# Designing a minibinder against ribonuclease VapC

The target is ribonuclease VapC from Betaproteobacteria.

Target sequence: MAARSFIDTNVLVYAQASDAPTKQRAALAVLKRLYEGAEGVLSTQVLQEYCNVALKKLRLPAQQVRVQLDLYEQFEVIQVTPAIIRVGLDLHQTRSVSFYEALILASAQTAGCGVLFSEDLNTGEVIGGVRIVNPFADL

Starting binder: MSEKEKEVIEAKKALIAAMIDYLIAIGNAMGGSDEAREELNIEFDIFLEKYDEYKRLLEELKQ

The predicted pose of the binder on its target:
């Protein structure tokens, strides 16, 4: 039985990084598997962060970003709530992670995900019942 | 499983394939070639067709 997996923003960004084809292939493989298994979870924070990167750094037209939102909203989308924010503060205080990294982890924990796909934390680490998998670690 | 439910499942599979192809095309088009930009337009249209078909079938199933 497959655990639900939380998707961090940089997985979405790398899925389109044709100048980094090895990371791109890894990100696309994660997304494809999570679509096929209906196991992917992300939050409104992830969607907000993606939109900012897509508009400002990738220079995508807003219409293409709207289509991408439709695509990513096929995953389970959770709201970042005040309760999640407080869990994030606790994780930030007790771990060496920035607040927004802590908030991603708090969202994954609160959603009950067994896995968080993220580049920004050490692969294999388990925090609050969430196993960190960096799909790019061995590339 | 009803025939309508089977149609929705197959439409979702087609949508997922189109989603992945569209993401690849977006990445390729950032390289700037005319061929890659034309392929992006093609994949965008395919994605929209599959998305609309999936939504239509899903709505029909709920009725």
């Amino acid at each position: 039985m497959a655990a639900r997996s939380f998707i961090d923003t940089n997985v979405l960004v790398y899925a389109q990084a044709s100048d980094a084809p090895t990371k791109q292939r890894a990100a696309l493989a994660v997304l494809k598997r999570l679509y096929e298994g209906a196991e992917g979870v992300l939050s409104t924070q992830v969607l907000q962060e993606y939109c900012n990167v897509a508009l400002k750094k990738l220079r995508l037209p807003a219409q293409q970003v709207r289509v991408q939102l439709d695509l990513y909203e096929q995953f389970e989308v959770i709201q970042v709530t005040p309760a999640i924010i407080r869990v994030g503060l606790d994780l930030h205080q007790t771990r060496s992670v920035s607040f927004y990294e802590a908030l991603i982890l708090a969202s994954a924990q609160t959603a009950g995900c067994g896995v968080l796909f993220s580049e920004d934390l050490n692969t294999g680490e388990v925090i609050g019942g969430v196993r960190i998998v960096n799909p790019f670690a061995d590339l | 499983m009803s025939e309508k439910e089977k149609e929705v499942i197959e439409a979702k599979k087609a949508l997922i394939a189109a989603m992945i192809d569209y993401l690849i095309a977006i990445g390729n088009a950032m390289g700037g070639s005319d061929e890659a930009r034309e392929e992006l337009n093609i994949e965008f249209d395919i994605f929209l067709e599959k998305y609309d078909e999936y939504k239509r079938l899903l709505e029909e199933l709920k009725q």

All structures and binding outcomes here are computed, and no experiment backs them.

## The binder's second helix, near position 54

What does p.Tyr54Ser do to the starting binder? Tyr54 only grazes the target's Gln74. Predicted affinity is essentially unchanged, and the starting design remains the parent. Ser54 has no lasting contact with the target, which suggests that the ring contributes little.

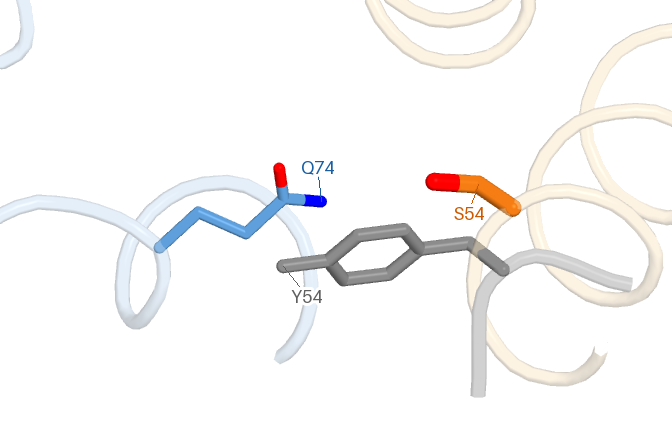
The p.Tyr54Ser site beside Gln74, with the old side chain gray, the new one orange and target residues blue. Each close-up shows one of several predicted models, with close polar atoms joined by dashes; only those that persist from model to model count as bonds in the text.

## The first helix and its neighbors

How does a mutant with p.Ile26Val and p.Met30Val fare? Ile26 rests against the target's Gln16 and Gln68, and Met30 against its Leu58. The pair is predicted to strengthen binding greatly, and this mutant becomes the parent. Val26 contacts the target's Gln16, Leu58 and Leu60, while Val30 keeps Leu58. New hydrogen bonds join binder Lys12 to the backbone of target Tyr35, and binder Tyr22 to target Gln64. Shorter side chains may let the helix settle more snugly, though neither mutation can be credited alone.

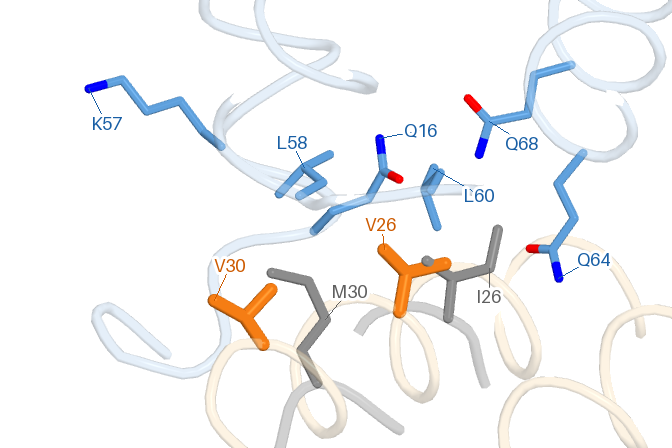
The mutations p.Ile26Val and p.Met30Val among target Gln16, Leu58, Leu60 and Gln68.

What happens with p.Met19Phe? Met19 lies against the target's Tyr35 and Leu71. Predicted affinity increases, and the mutation is carried forward. Phe19 keeps these partners and reaches the target's Tyr72, although binder Lys12 loses its hydrogen bond. A broad, rigid ring probably fills this hydrophobic, aromatic patch better than flexible methionine.

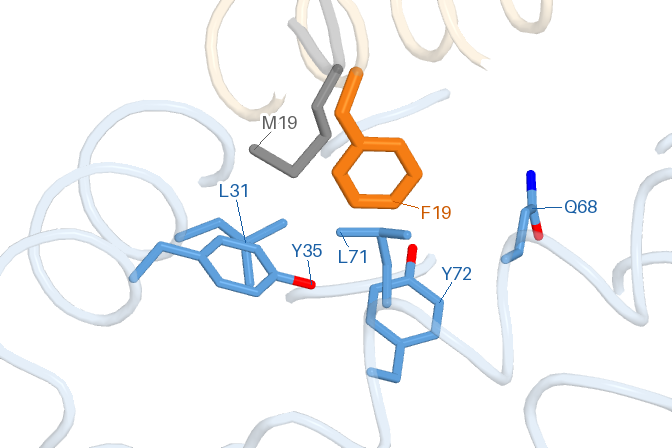
The p.Met19Phe site with target Tyr35, Leu71 and Tyr72.

What about p.Leu15Val, p.Leu23Ser and p.Tyr51Phe together? On the target, Leu15 touches Leu71, Leu23 touches Gln16 and Leu28, and Tyr51 touches Val67, Asp70 and Leu71. The mutant scores above the parent and replaces it. Ser23 hydrogen-bonds to the target's Gln16, Val15 meets its Tyr35, and Phe51 covers its Asp70, Leu71 and Gln74. Binder Lys12 regains its backbone bond, while Phe19 leaves Tyr35. A small hydroxyl group plausibly suits the glutamine, but the gain belongs to the whole set.

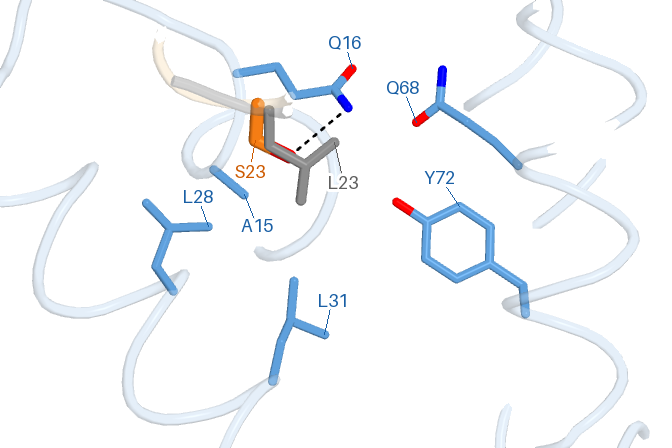
The p.Leu23Ser site with target Gln16, Leu28 and Tyr72.

## Around the target's Gln68 and Leu71

Where do p.Lys13Arg and p.Phe47Asp lead? Lys13 brushes the target's Glu36, and Phe47 sits on its Val67 and Leu71. The modelled interaction gets weaker, so the parent stays. Arg13 finds no steady partner. Asp47 trades the hydrophobic contacts for a hydrogen bond to target Gln68, which loses its bond to binder Tyr22. Replacing a ring with a charge beside nonpolar residues is the likelier cost.

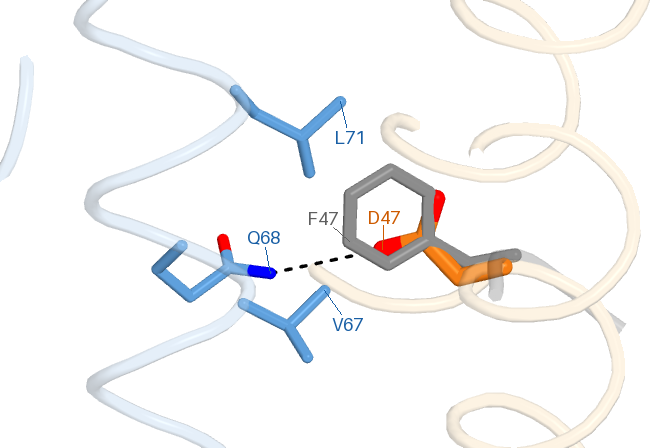
The p.Phe47Asp site with target Val67, Gln68 and Leu71.

How do p.Phe19Thr and p.Ser23His compare with the parent? Phe19 nestles among the target's Gln68, Leu71 and Tyr72, and Ser23 bonds to its Gln16. Predicted affinity decreases sharply, and both are dropped. Thr19 retains only Leu71. His23 hydrogen-bonds to the target's Gln16 and Tyr72 and touches its Ala15 and Leu28, but binder Tyr22 loses its bond to Gln68. The histidine's extra contacts apparently cannot replace the phenyl ring, and its bulk may add a cost.

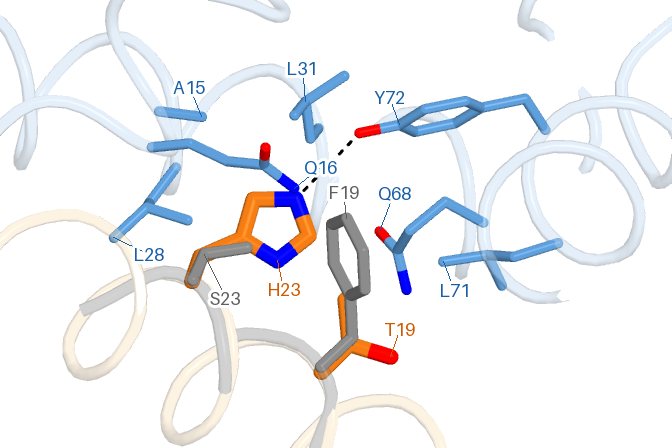
The mutations p.Ser23His and p.Phe19Thr near target Gln16, Leu71 and Tyr72.

What follows from p.Tyr22Leu? Tyr22 lies against the target's Gln64 and Gln68 and hydrogen-bonds to both. The mutation is predicted to weaken binding and is not kept. Leu22 makes no stable target contact, and binder Gly27 loses its backbone bonds to target Gln16 and Ser18. Leucine cannot bond to the glutamine amides, and tyrosine may also help hold the end of the helix in place.

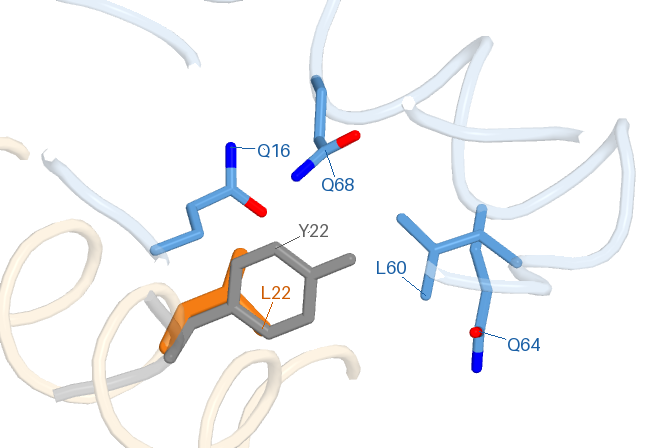
The p.Tyr22Leu site with target Gln64 and Gln68.

## Across both binder helices

What is the effect of p.Ile20Leu, p.Ile24Gln and p.Phe47Val? Both isoleucines contact the target's Leu28, Ile20 also meets its Lys32, and Phe47 covers its Val67 and Leu71. This mutant scores below the parent and is set aside. Binder Leu20 and Gln24 keep the old partners, whereas Val47 only skims Val67. Since valine is still hydrophobic, the result hints that size matters at position 47, though the other mutations may contribute.

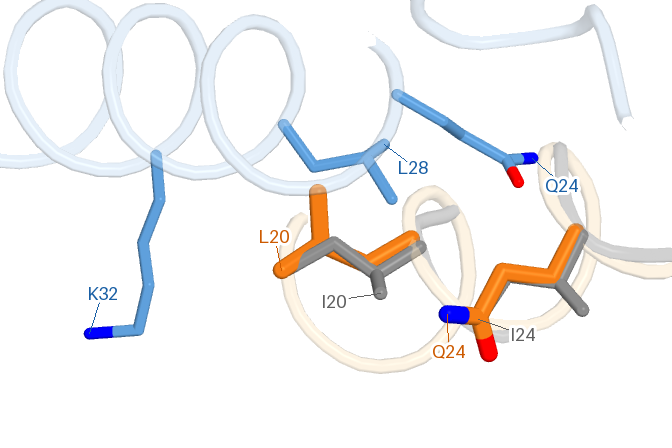
The mutations p.Ile20Leu and p.Ile24Gln with target Gln24, Leu28 and Lys32.

How does the binder respond to p.Leu40Arg, p.Asn41Glu and p.Phe51Leu? Leu40 grazes the target's Leu60 and Gln64, Asn41 hydrogen-bonds to that glutamine, and Phe51 contacts its Asp70, Leu71 and Gln74. Predicted affinity holds about level, and the parent stands. Arg40 leans on Leu60 and Glu41 preserves the bond, while Leu51 makes only faint contact. A new salt bridge between binder Lys55 and target Asp70 may help offset the lost ring.

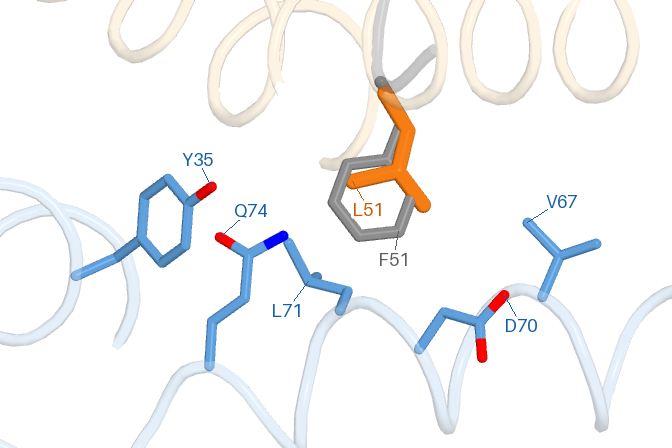
The p.Phe51Leu site with target Val67, Asp70, Leu71 and Gln74.

What comes of p.Lys12Ile, p.Val30Gln and p.Asn41Ile? Lys12 lies along the target's Tyr35 and bonds to its backbone, Val30 touches target Leu58, and Asn41 bonds to target Gln64. The combination is expected to hurt badly and is discarded. Neither isoleucine holds a target contact, and Gln30 turns from Leu58 to target Ser18. Each site swaps polar for nonpolar character or the reverse, so the loss may be shared.

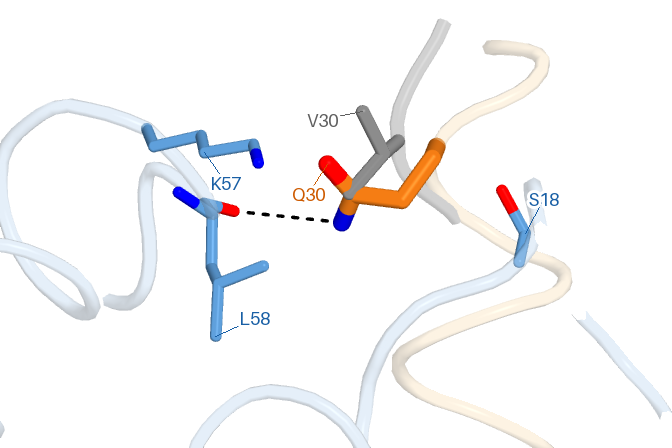
The p.Val30Gln site with target Ser18, Lys57 and Leu58.

And p.Ser23Leu with p.Val30Ile and p.Phe51Leu? Ser23 bonds to the target's Gln16, Val30 meets its Leu58, and Phe51 spans its Asp70, Leu71 and Gln74. The modelled interaction weakens, leaving the parent in place. Leu23 touches target Gln16 and Leu28 without a hydrogen bond, and Ile30 and Leu51 make only glancing contacts. Binder Val26 loses Leu58, and Gly27 loses its backbone bond to Gln16. Because Leu51 was tolerated earlier, extra bulk at 23 or 30 is the likelier cause.

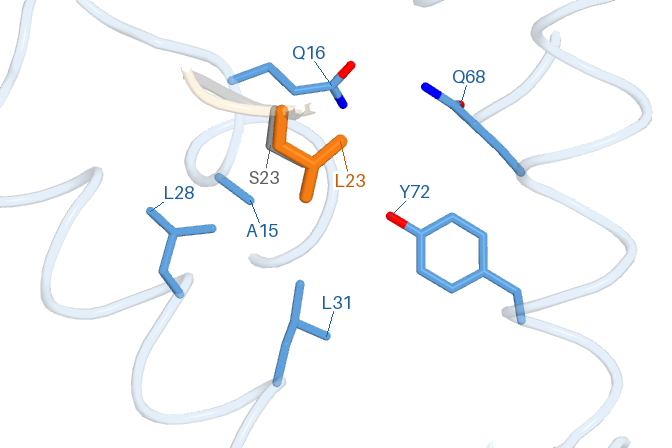
The p.Ser23Leu site with target Ala15, Gln16 and Leu28.

What do p.Phe44Leu, p.Phe47Arg and p.Leu48Val bring? All three original residues contact the target's Val67, with Phe44 also on its Gln64 and Phe47 on its Leu71. The mutant scores far below the parent and is not adopted. Leu44 and Val48 keep their partners. Arg47 hydrogen-bonds to target Gln68 and the backbone of Val67 but gives up Leu71, and binder Phe19 and Tyr22 lose contacts with Gln68. Like aspartate, arginine here may compete for that glutamine.

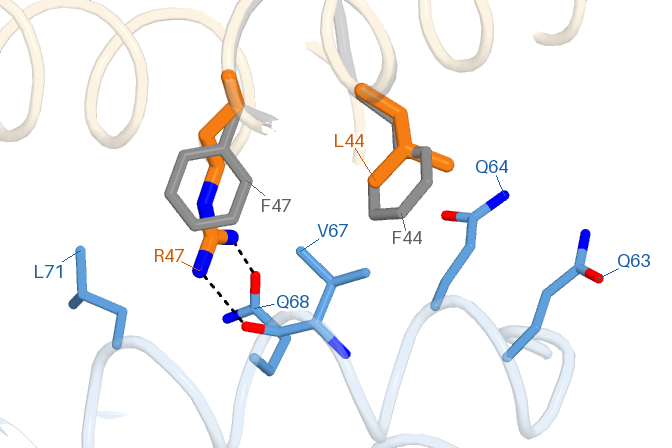
The mutations p.Phe47Arg and p.Phe44Leu with target Gln64, Val67, Gln68 and Leu71.

## Around the target's Tyr35, Val67 and Ser18

How do p.Lys12His, p.Ile16Pro and p.Ile20Thr play out? Lys12 bonds to the backbone of target Tyr35, Ile16 touches the target's Lys32, Tyr35 and Glu36, and Ile20 its Leu28 and Lys32. The modelled interaction is about as strong as before, and the parent is retained. His12 rests on Tyr35 and Glu36 without the bond, Pro16 keeps the same partners, and Thr20 keeps Leu28. This stretch seems forgiving, although the contacts do not explain why a helix-disrupting proline is tolerated.

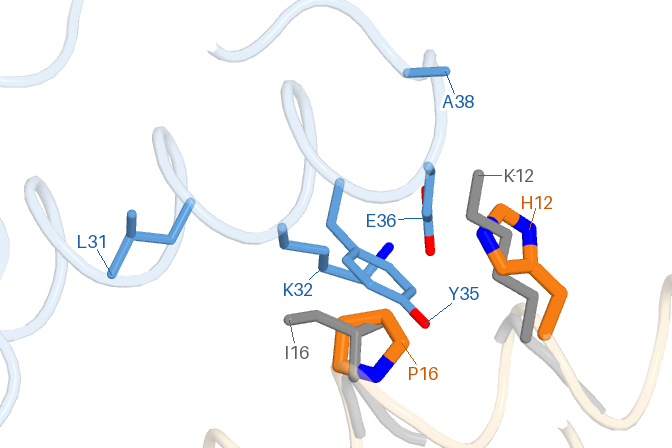
The mutations p.Ile16Pro and p.Lys12His with target Lys32, Tyr35 and Glu36.

What does p.Tyr54His do? In this parent, Tyr54 lightly brushes the target's Tyr35 and Gln74. The mutant scores level with the parent and is not kept. His54 is just as loosely engaged, probably too far out for the type of ring to matter.

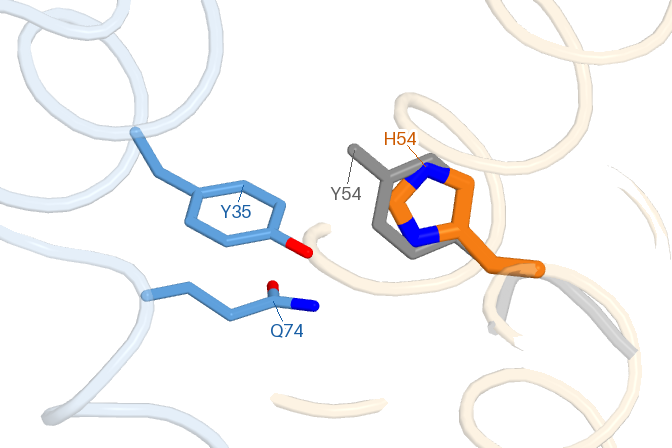
The p.Tyr54His site with target Tyr35 and Gln74.

And p.Tyr54Phe? It removes the hydroxyl from the same ring at the fringe of target Tyr35 and Gln74. Predicted affinity hardly moves, so the parent stays. Phe54 skims the same residues, suggesting that the hydroxyl is dispensable.

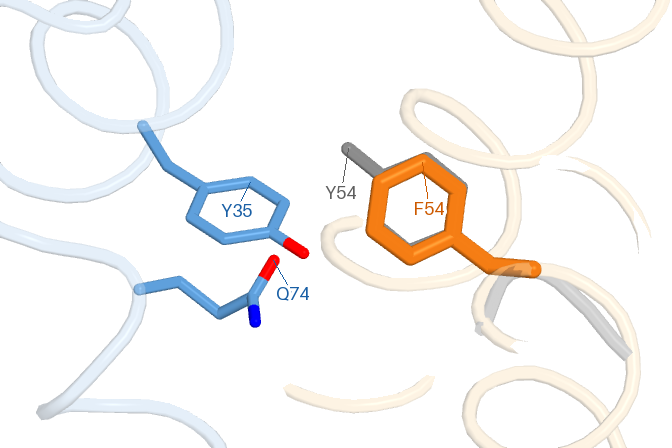
The p.Tyr54Phe site with target Tyr35 and Gln74.

What results from p.Lys13Leu and p.Leu48Val? Lys13 grazes the target's Glu36, and Leu48 touches its Val67. The pair is expected neither to help nor to hurt and is left behind. Leu13 settles against Glu36, and Val48 still reaches Val67. This tolerance suggests that the earlier large loss involving Val48 came mainly from position 44 or 47.

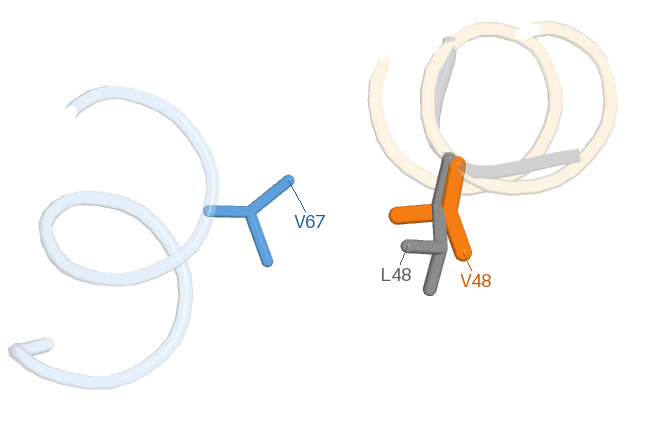
The p.Leu48Val site with target Val67.

How does p.Gly27Ser fare alongside p.Tyr54His? The backbone of Gly27 hydrogen-bonds to the target's Gln16 and Ser18, while Tyr54 brushes its Tyr35 and Gln74. Predicted binding is much the same, and the parent remains. Ser27 contacts the target's Ala17 and Ser18 and bonds to its Gln24, perhaps making up for the lost backbone bonds. His54 stays peripheral.

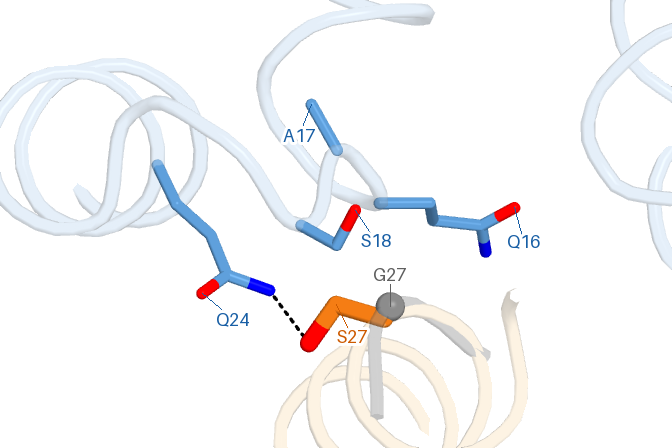
The p.Gly27Ser site with target Gln16, Ala17, Ser18 and Gln24.

## The interface as a whole

The best design carries p.Leu15Val, p.Met19Phe, p.Leu23Ser, p.Ile26Val, p.Met30Val and p.Tyr51Phe. It scores far above the starting binder, and its interface is predicted with confidence.

Final binder: MSEKEKEVIEAKKAVIAAFIDYSIAVGNAVGGSDEAREELNIEFDIFLEKFDEYKRLLEELKQ

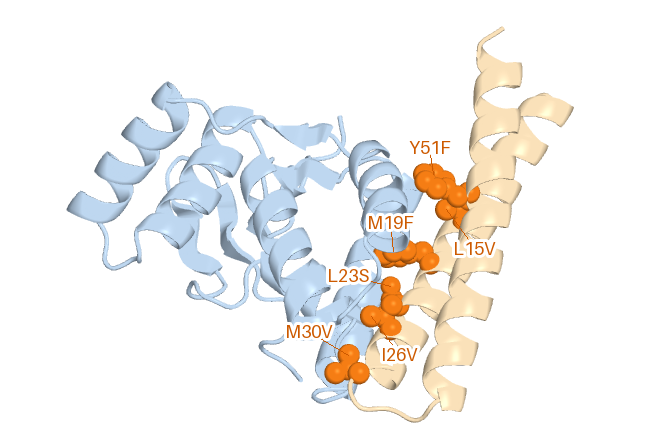
The final complex, with the target pale blue, the binder pale orange and the side chains that differ from the start as orange spheres.

What does this target want from a binder? The clearest predictions, from single mutations, favor phenylalanine at binder position 19, against target Leu71 and Tyr72, and tyrosine at 22, bonding to target Gln64 and Gln68. Combined mutations point to compact valines at 26 and 30 by target Leu58, a small hydrogen-bonding residue at 23 by target Gln16, and a large hydrophobic ring at 47 over target Val67 and Leu71.

Position 54 appears largely free, and binder positions 12, 13, 16, 20, 27, 40, 41, 48 and 51 accept some substitutions, though mutants that keep 12 and 41 polar fare better. The predictions argue against shrinking the rings at 19, 22 or 47, adding bulk at 23 or 30, and placing a charge at 47, where new hydrogen bonds to target Gln68 come with the loss of the one made by binder Tyr22.